The starting design was a nanobody of 114 residues, modelled against a patch of helices and loops on a RES family NAD+ phosphorylase from Rhizobium.

Target sequence: MDLDPKELIFGRPGHTFINAAFTYTRPGGNRFNDDERGAWYCAFQTKTALAEVSFHLTRELEAINRFENVTDYAELMADFVGQFHDLRGKDFATDPSLSADPMVAYPAGQALAKWLRKEKDSPGLIYPSVRSIGGTCLVAFHPSLVQNLRQGAIWRLEWQGTPKPEITRL

Starting nanobody: DVQLQESGGGLVQAGGSLRLSCAASGSILSLDFMGWWRQAPGKEREFVARIIGEDTKFLADSVKGRFTISIDSAENTLALQMNRLKPEDTAVYYCFAFLFRGYWGQGTQVTVSS

Structure prediction before any mutation:
Amino acid sequence: MDLDPKELIFGRPGHTFINAAFTYTRPGGNRFNDDERGAWYCAFQTKTALAEVSFHLTRELEAINRFENVTDYAELMADFVGQFHDLRGKDFATDPSLSADPMVAYPAGQALAKWLRKEKDSPGLIYPSVRSIGGTCLVAFHPSLVQNLRQGAIWRLEWQGTPKPEITRL
Amino acid sequence: DVQLQESGGGLVQAGGSLRLSCAASGSILSLDFMGWWRQAPGKEREFVARIIGEDTKFLADSVKGRFTISIDSAENTLALQMNRLKPEDTAVYYCFAFLFRGYWGQGTQVTVSS
């Protein structure tokens, strides 16, 4: 576990959700974290966040070849302060960490993020969404960076036999 | 602000070798990371290689086994050693440095003749 328990936060609304994102990792990690330490992933626009979660759940449904599912997502809003490393820019878009293919992106992005976090004291990254053209994502490397957590709308994603979900605001 | 200057481009026959260098205006060890991109005529600029620190290297599949990226701390330069060059490697090669944002050199032409 590459997460020091002293980094966990308490006494802040939503701290359980925040701490969980850094404590519970998926096998093989994600674009900018390995499976030894989590991170907080979000988007600057609801549309972008929906595209990101749709992609990931659709991959899970595709793996079992069943596109019958209803999942409700609570939109969580947060604020961030800090000088984030900014990977936006059309010429950087071909960097392997920004590939749409997780098999290419995860090794490259995890190595970059770990270096920036550990050796350059980076608070996190701002980067273009690979799932929503024109969308912007943010990953925060420390629980303390997630501030003023609050709930927005609830969104229903429903797959009805095809890999494309219907998305409705509840 | 980071200023980058490439050198070492030129004309070379297929199967040959070429070594590109990139000098930075300050210590390259203070940068977040560096790399090389290239742009062939009529194509988008594409990733070639990236180095993080001194030993974490990523190369595009099209150049793996042929190209090597390294930092020369004594010369304060980023290098790209290109071996077994092919005509499809013909491009302008750009040095890239990242320090909170990206910075580009002016590019150096590499032309590989058959």

Numbering ran sequentially along each chain, following no antibody scheme. The binder's CDR1 loop reached the target's His85, Phe92 and the helix bearing Trp115, while CDR2 met that helix and Asp95. CDR3 lay along the target from Gln83 to Phe92, and framework aromatics touched it between Asp91 and Pro96. All structures and binding effects were computed rather than measured. Each trial edited the best design so far, called the template.

## Trial 1: Ile52

Valine was put in place of the binder's Ile52, which in CDR2 touched the target's Ala111, Leu112 and Trp115. With this edit, recognition was predicted to improve, and the variant became the template. Valine kept only the Trp115 contact, so a smaller side chain may simply have fitted the helix more comfortably.

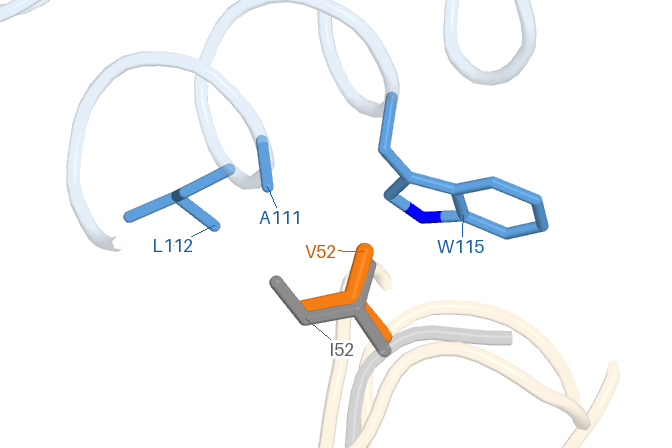
Valine (orange) in place of Ile52 (gray), with the target's Ala111, Leu112 and Trp115 (blue). Throughout, dashed lines are the polar contacts of just the one model drawn; the description keeps to bonds found in a majority of the models.

## Trial 2: Leu99

Glycine was tried in place of CDR3's Leu99, which had no persistent target contact. The variant showed a large loss in predicted affinity. Glycine made no lasting contact either, but the binder's Trp37 and Arg45 lost contacts at the target's Asp91 and Phe92, perhaps because the loop lost support.

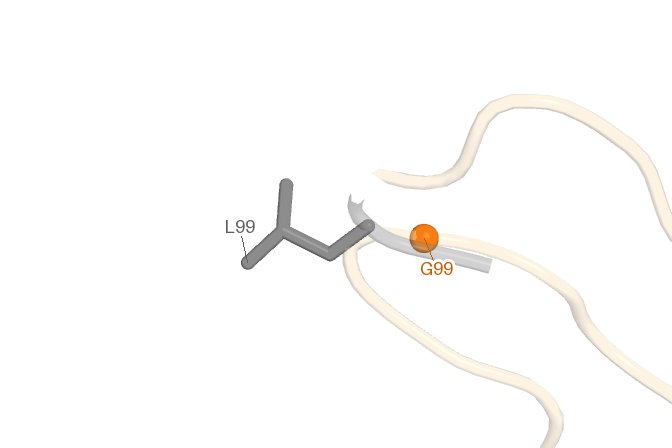
Glycine in place of Leu99, with no target residue near enough to draw.

## Trial 3: Phe33

Arginine went in place of CDR1's Phe33, which rested against the target's Phe92 and Leu112. The computed effect was to weaken binding greatly. The variant could not be placed reliably, and a charge probably suited this hydrophobic patch poorly.

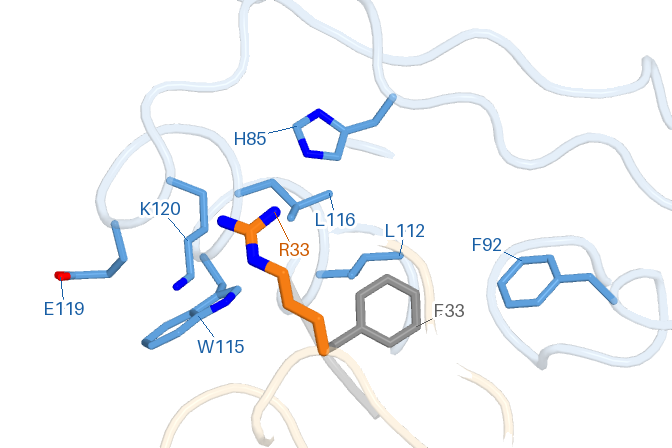
Arginine in place of Phe33, superimposed on the template's pose near the target's Phe92, Leu112 and Leu116.

## Trial 4: Gly102

Serine was put in place of CDR3's Gly102, which did not consistently touch the target. Recognition was predicted to deteriorate sharply. Serine hydrogen-bonded to the target's Asp91, as did the binder's Trp104, but the binder's Trp37 and Arg45 lost contacts there. The new bonds may have displaced a more favorable arrangement.

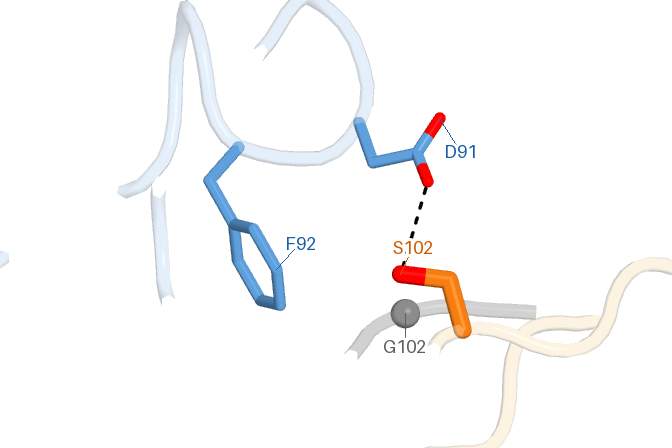
Serine in place of Gly102, beside the target's Asp91 and Phe92.

## Trial 5: Phe100

Tryptophan was tried in place of CDR3's Phe100, which touched the target's Gln83 and His85 and shared a backbone hydrogen bond with Asp86. The variant gained predicted affinity and became the template, carrying Val52 forward. Tryptophan kept those contacts and added the target's Phe84 and Pro123. Its broader ring apparently outweighed a lost hydrogen bond between the binder's Trp37 and the target's Asp91.

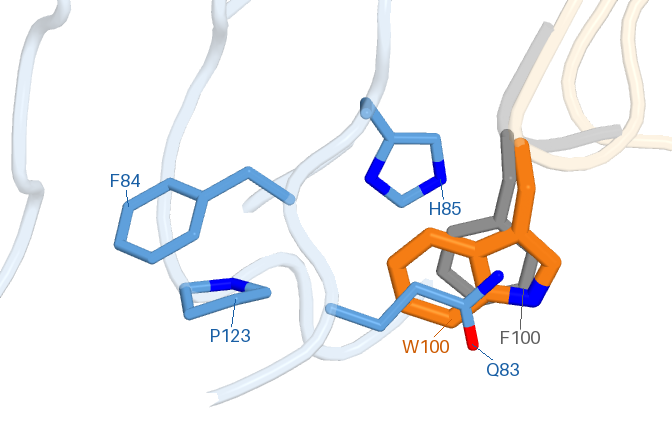
Tryptophan in place of Phe100, with the target's Gln83, Phe84, His85 and Pro123.

## Trial 6: Asp32

Serine went in place of CDR1's Asp32, which lay against the target's His85 and Leu116 and hydrogen-bonded to His85 and, through backbone, Trp115. What this did to modelled binding was weaken it greatly. Serine kept both bonds but lost the packing, suggesting that aspartate's size or charge mattered.

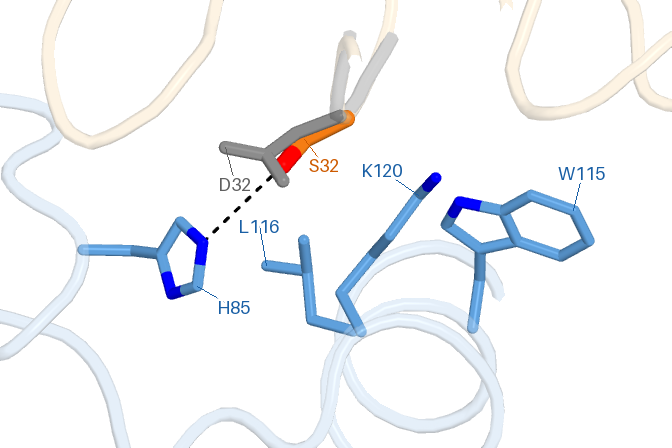
Serine in place of Asp32, near the target's His85, Trp115 and Leu116.

## Trial 7: Asp32

Leucine was put in place of the binder's Asp32, the hydrogen-bonding partner of the target's His85. Recognition was expected to deteriorate severely. No dependable pose emerged. Leucine is similarly branched but nonpolar, and presumably could not replace the carboxylate's interactions.

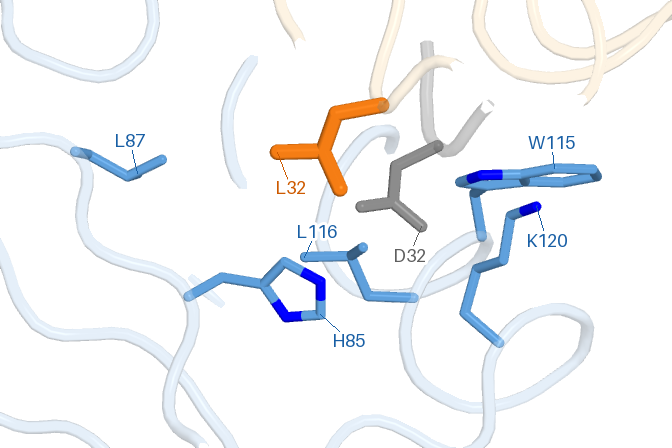
Leucine in place of Asp32, with the target's His85, Leu87, Trp115 and Leu116.

## Trial 8: Phe96

Threonine was tried in place of CDR3's Phe96, which met the target's Phe92. The variant suffered a large loss in computed affinity. Threonine held no stable contact, and the binder's Phe47 and Arg50 also lost interactions. The binder's Phe98 now touched Phe92, but apparently could not compensate for the missing ring.

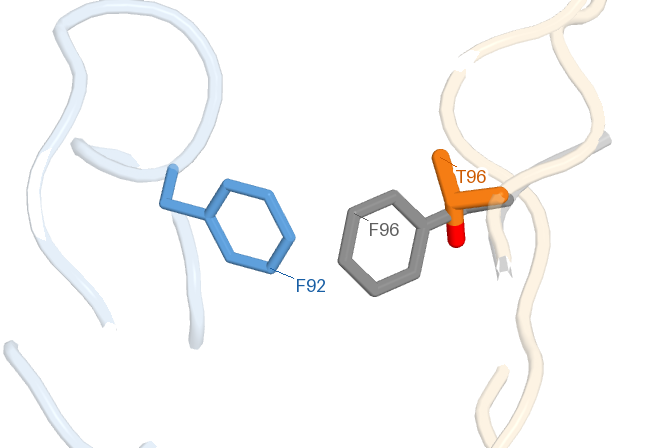
Threonine in place of Phe96, beside the target's Phe92.

## Trial 9: Asp32

Asparagine went in place of the binder's Asp32, which contacted the target's His85, Trp115 and Leu116. The predicted effect was to weaken binding greatly. No reliable complex was obtained. Because asparagine nearly matches aspartate in size and can still hydrogen-bond, the negative charge seemed important.

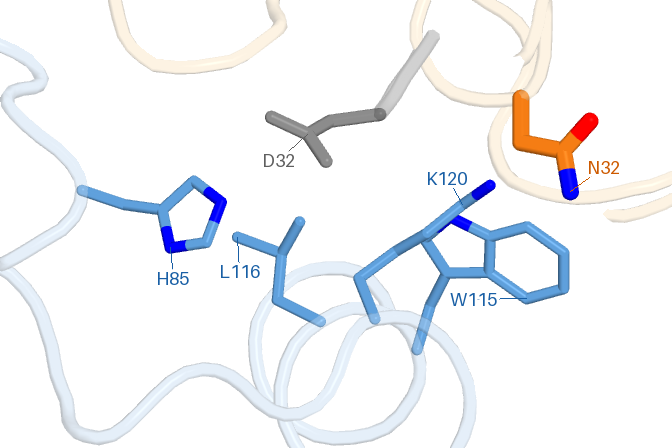
Asparagine in place of Asp32, overlaid on the template's pose by the target's His85, Trp115 and Lys120.

## Trial 10: Arg50

Histidine was put in place of CDR2's Arg50, which formed a salt bridge with the target's Asp95, touched Leu112 and hydrogen-bonded to the Ala108 backbone. Recognition was predicted to deteriorate sharply. Only a hydrogen bond to Asp95 remained, probably because histidine is shorter and mostly uncharged.

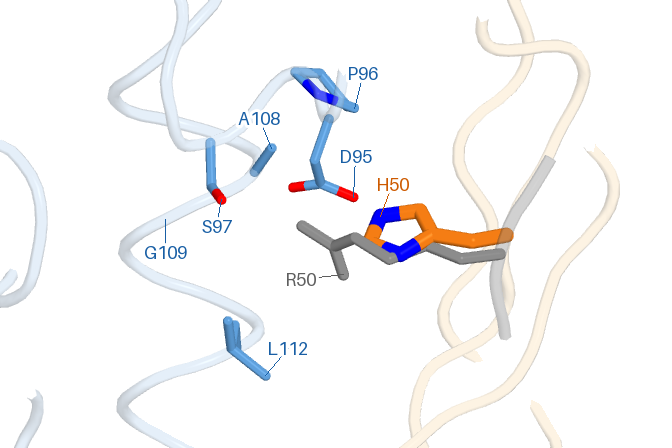
Histidine in place of Arg50, near the target's Asp95, Ala108 and Leu112.

## Trial 11: Asp32

Lysine was tried in place of the binder's Asp32, reversing the charge that lay against the target's His85. The variant showed a large loss in predicted affinity. Its position on the target was uncertain, but a long cation plausibly sat badly near the target's His85 and Lys120.

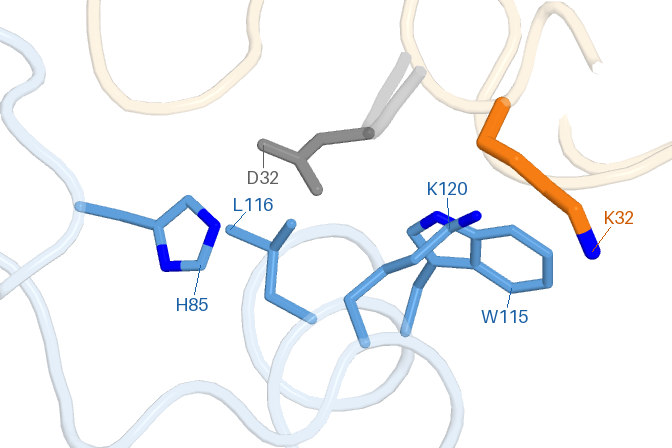
Lysine in place of Asp32, superimposed on the template's pose with the target's His85, Trp115 and Lys120.

## Trial 12: Phe98

Tyrosine went in place of CDR3's Phe98, which covered the target's His85, Asp86 and Leu87. What this did to computed binding was weaken it greatly. Tyrosine hydrogen-bonded to the Asp86 backbone and reached the target's Phe92, but the binder's Trp37 left Phe92, and its Arg45 lost a salt bridge with the target's Asp91. Accommodating the hydroxyl may have shifted the framework.

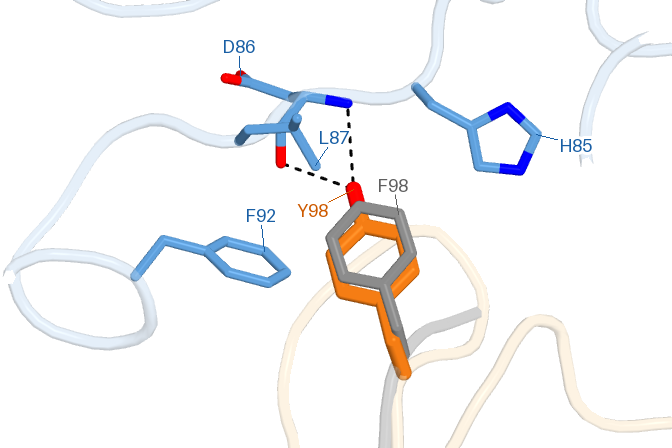
Tyrosine in place of Phe98, with the target's His85, Asp86, Leu87 and Phe92.

## Trial 13: Phe33

Tryptophan was put in place of the binder's Phe33, which spanned the target's Phe92 and Leu112. Recognition was expected to deteriorate severely. Tryptophan touched the target's Leu87, Leu112 and Leu116 but missed Phe92, while the binder's Trp37, Arg45 and Phe47 lost contacts. The larger ring probably unsettled the surrounding fit.

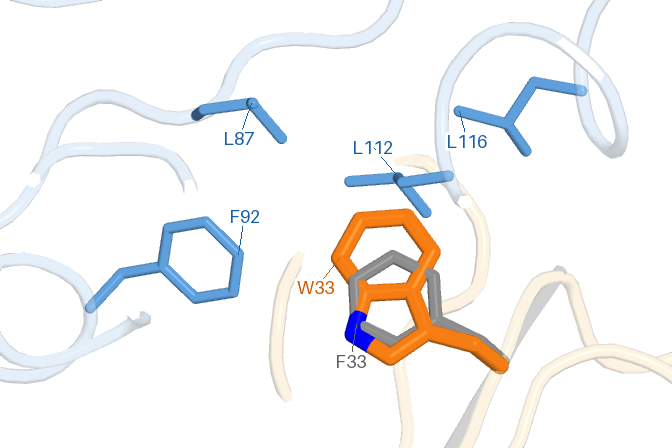
Tryptophan in place of Phe33, among the target's Leu87, Phe92, Leu112 and Leu116.

## Trial 14: Phe33

Leucine was tried in place of the binder's Phe33, removing the ring that met the target's Phe92 and Leu112. The result was a large loss in modelled affinity. Leucine reached only Phe92, and the binder's Trp37 and Arg45 again lost contacts. Hydrophobicity alone appeared insufficient without phenylalanine's shape.

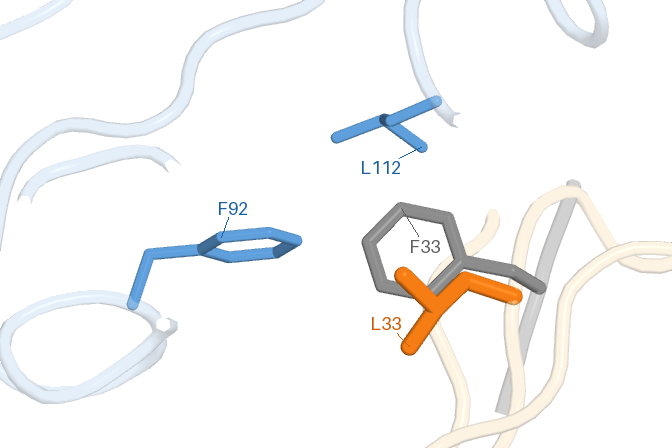
Leucine in place of Phe33, beside the target's Phe92 and Leu112.

## Trial 15: Val52

Tyrosine went in place of the binder's Val52, which touched only the target's Trp115. The predicted effect was to weaken binding. Tyrosine added the target's Ala111 and Leu112, which isoleucine had also reached, while framework contacts with the target's Asp91 and Phe92 were rearranged or lost. Bulk here seemed to cost more than it returned.

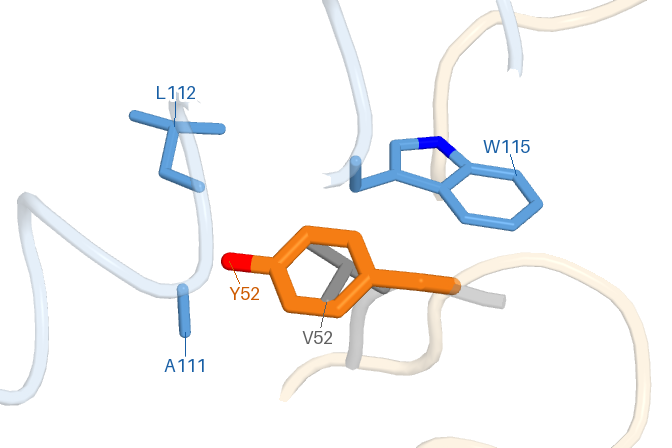
Tyrosine in place of Val52, with the target's Ala111, Leu112 and Trp115.

## Trial 16: Phe96

Valine was put in place of the binder's Phe96, which leaned on the target's Phe92. Recognition was predicted to deteriorate. Valine made no persistent contact, although the binder's Phe98 again reached Phe92. It was probably too short, but its nonpolar character may have made the loss milder than threonine's.

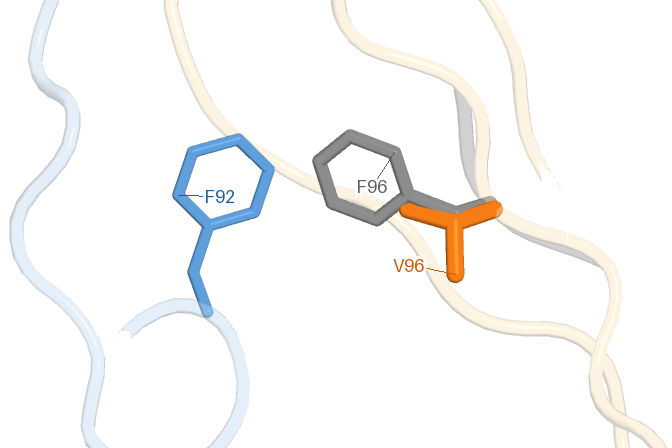
Valine in place of Phe96, near the target's Phe92.

## The resulting design

The best design carried valine in place of Ile52 and tryptophan in place of Phe100, and was predicted to bind far better than the starting nanobody.

Final sequence: DVQLQESGGGLVQAGGSLRLSCAASGSILSLDFMGWWRQAPGKEREFVARIVGEDTKFLADSVKGRFTISIDSAENTLALQMNRLKPEDTAVYYCFAFLWRGYWGQGTQVTVSS

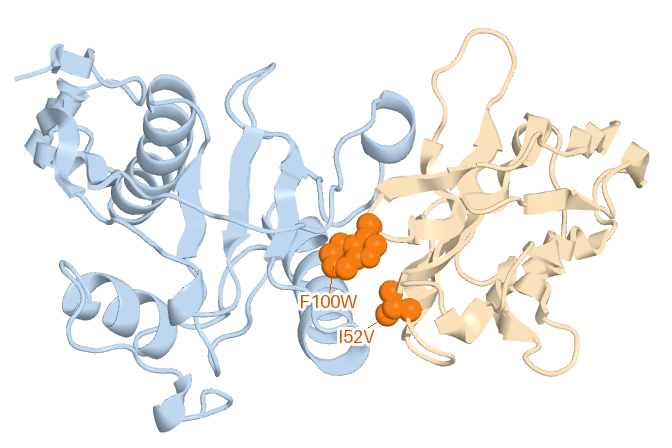
The final complex, with the target pale blue, the binder pale orange and its Val52 and Trp100 side chains as orange spheres.

The predictions favored a binder with closely fitted aromatic side chains: phenylalanines at 33 and 96 against the target's Phe92, another at 98 over His85 and Leu87, and a broad tryptophan at 100 reaching Phe84 and Pro123. They also favored aspartate at 32 beside the target's His85, arginine at 50 paired with Asp95, and a small hydrophobic residue at 52 against Trp115.

They argued against removing either charge, altering those phenylalanines, adding bulk at 52, or introducing glycine at 99 or serine at 102. New contacts often came with weaker predicted binding when the binder's Trp37 and Arg45 lost their packing against the target's Phe92 and Asp91, so the preferred designs kept that framework packing intact.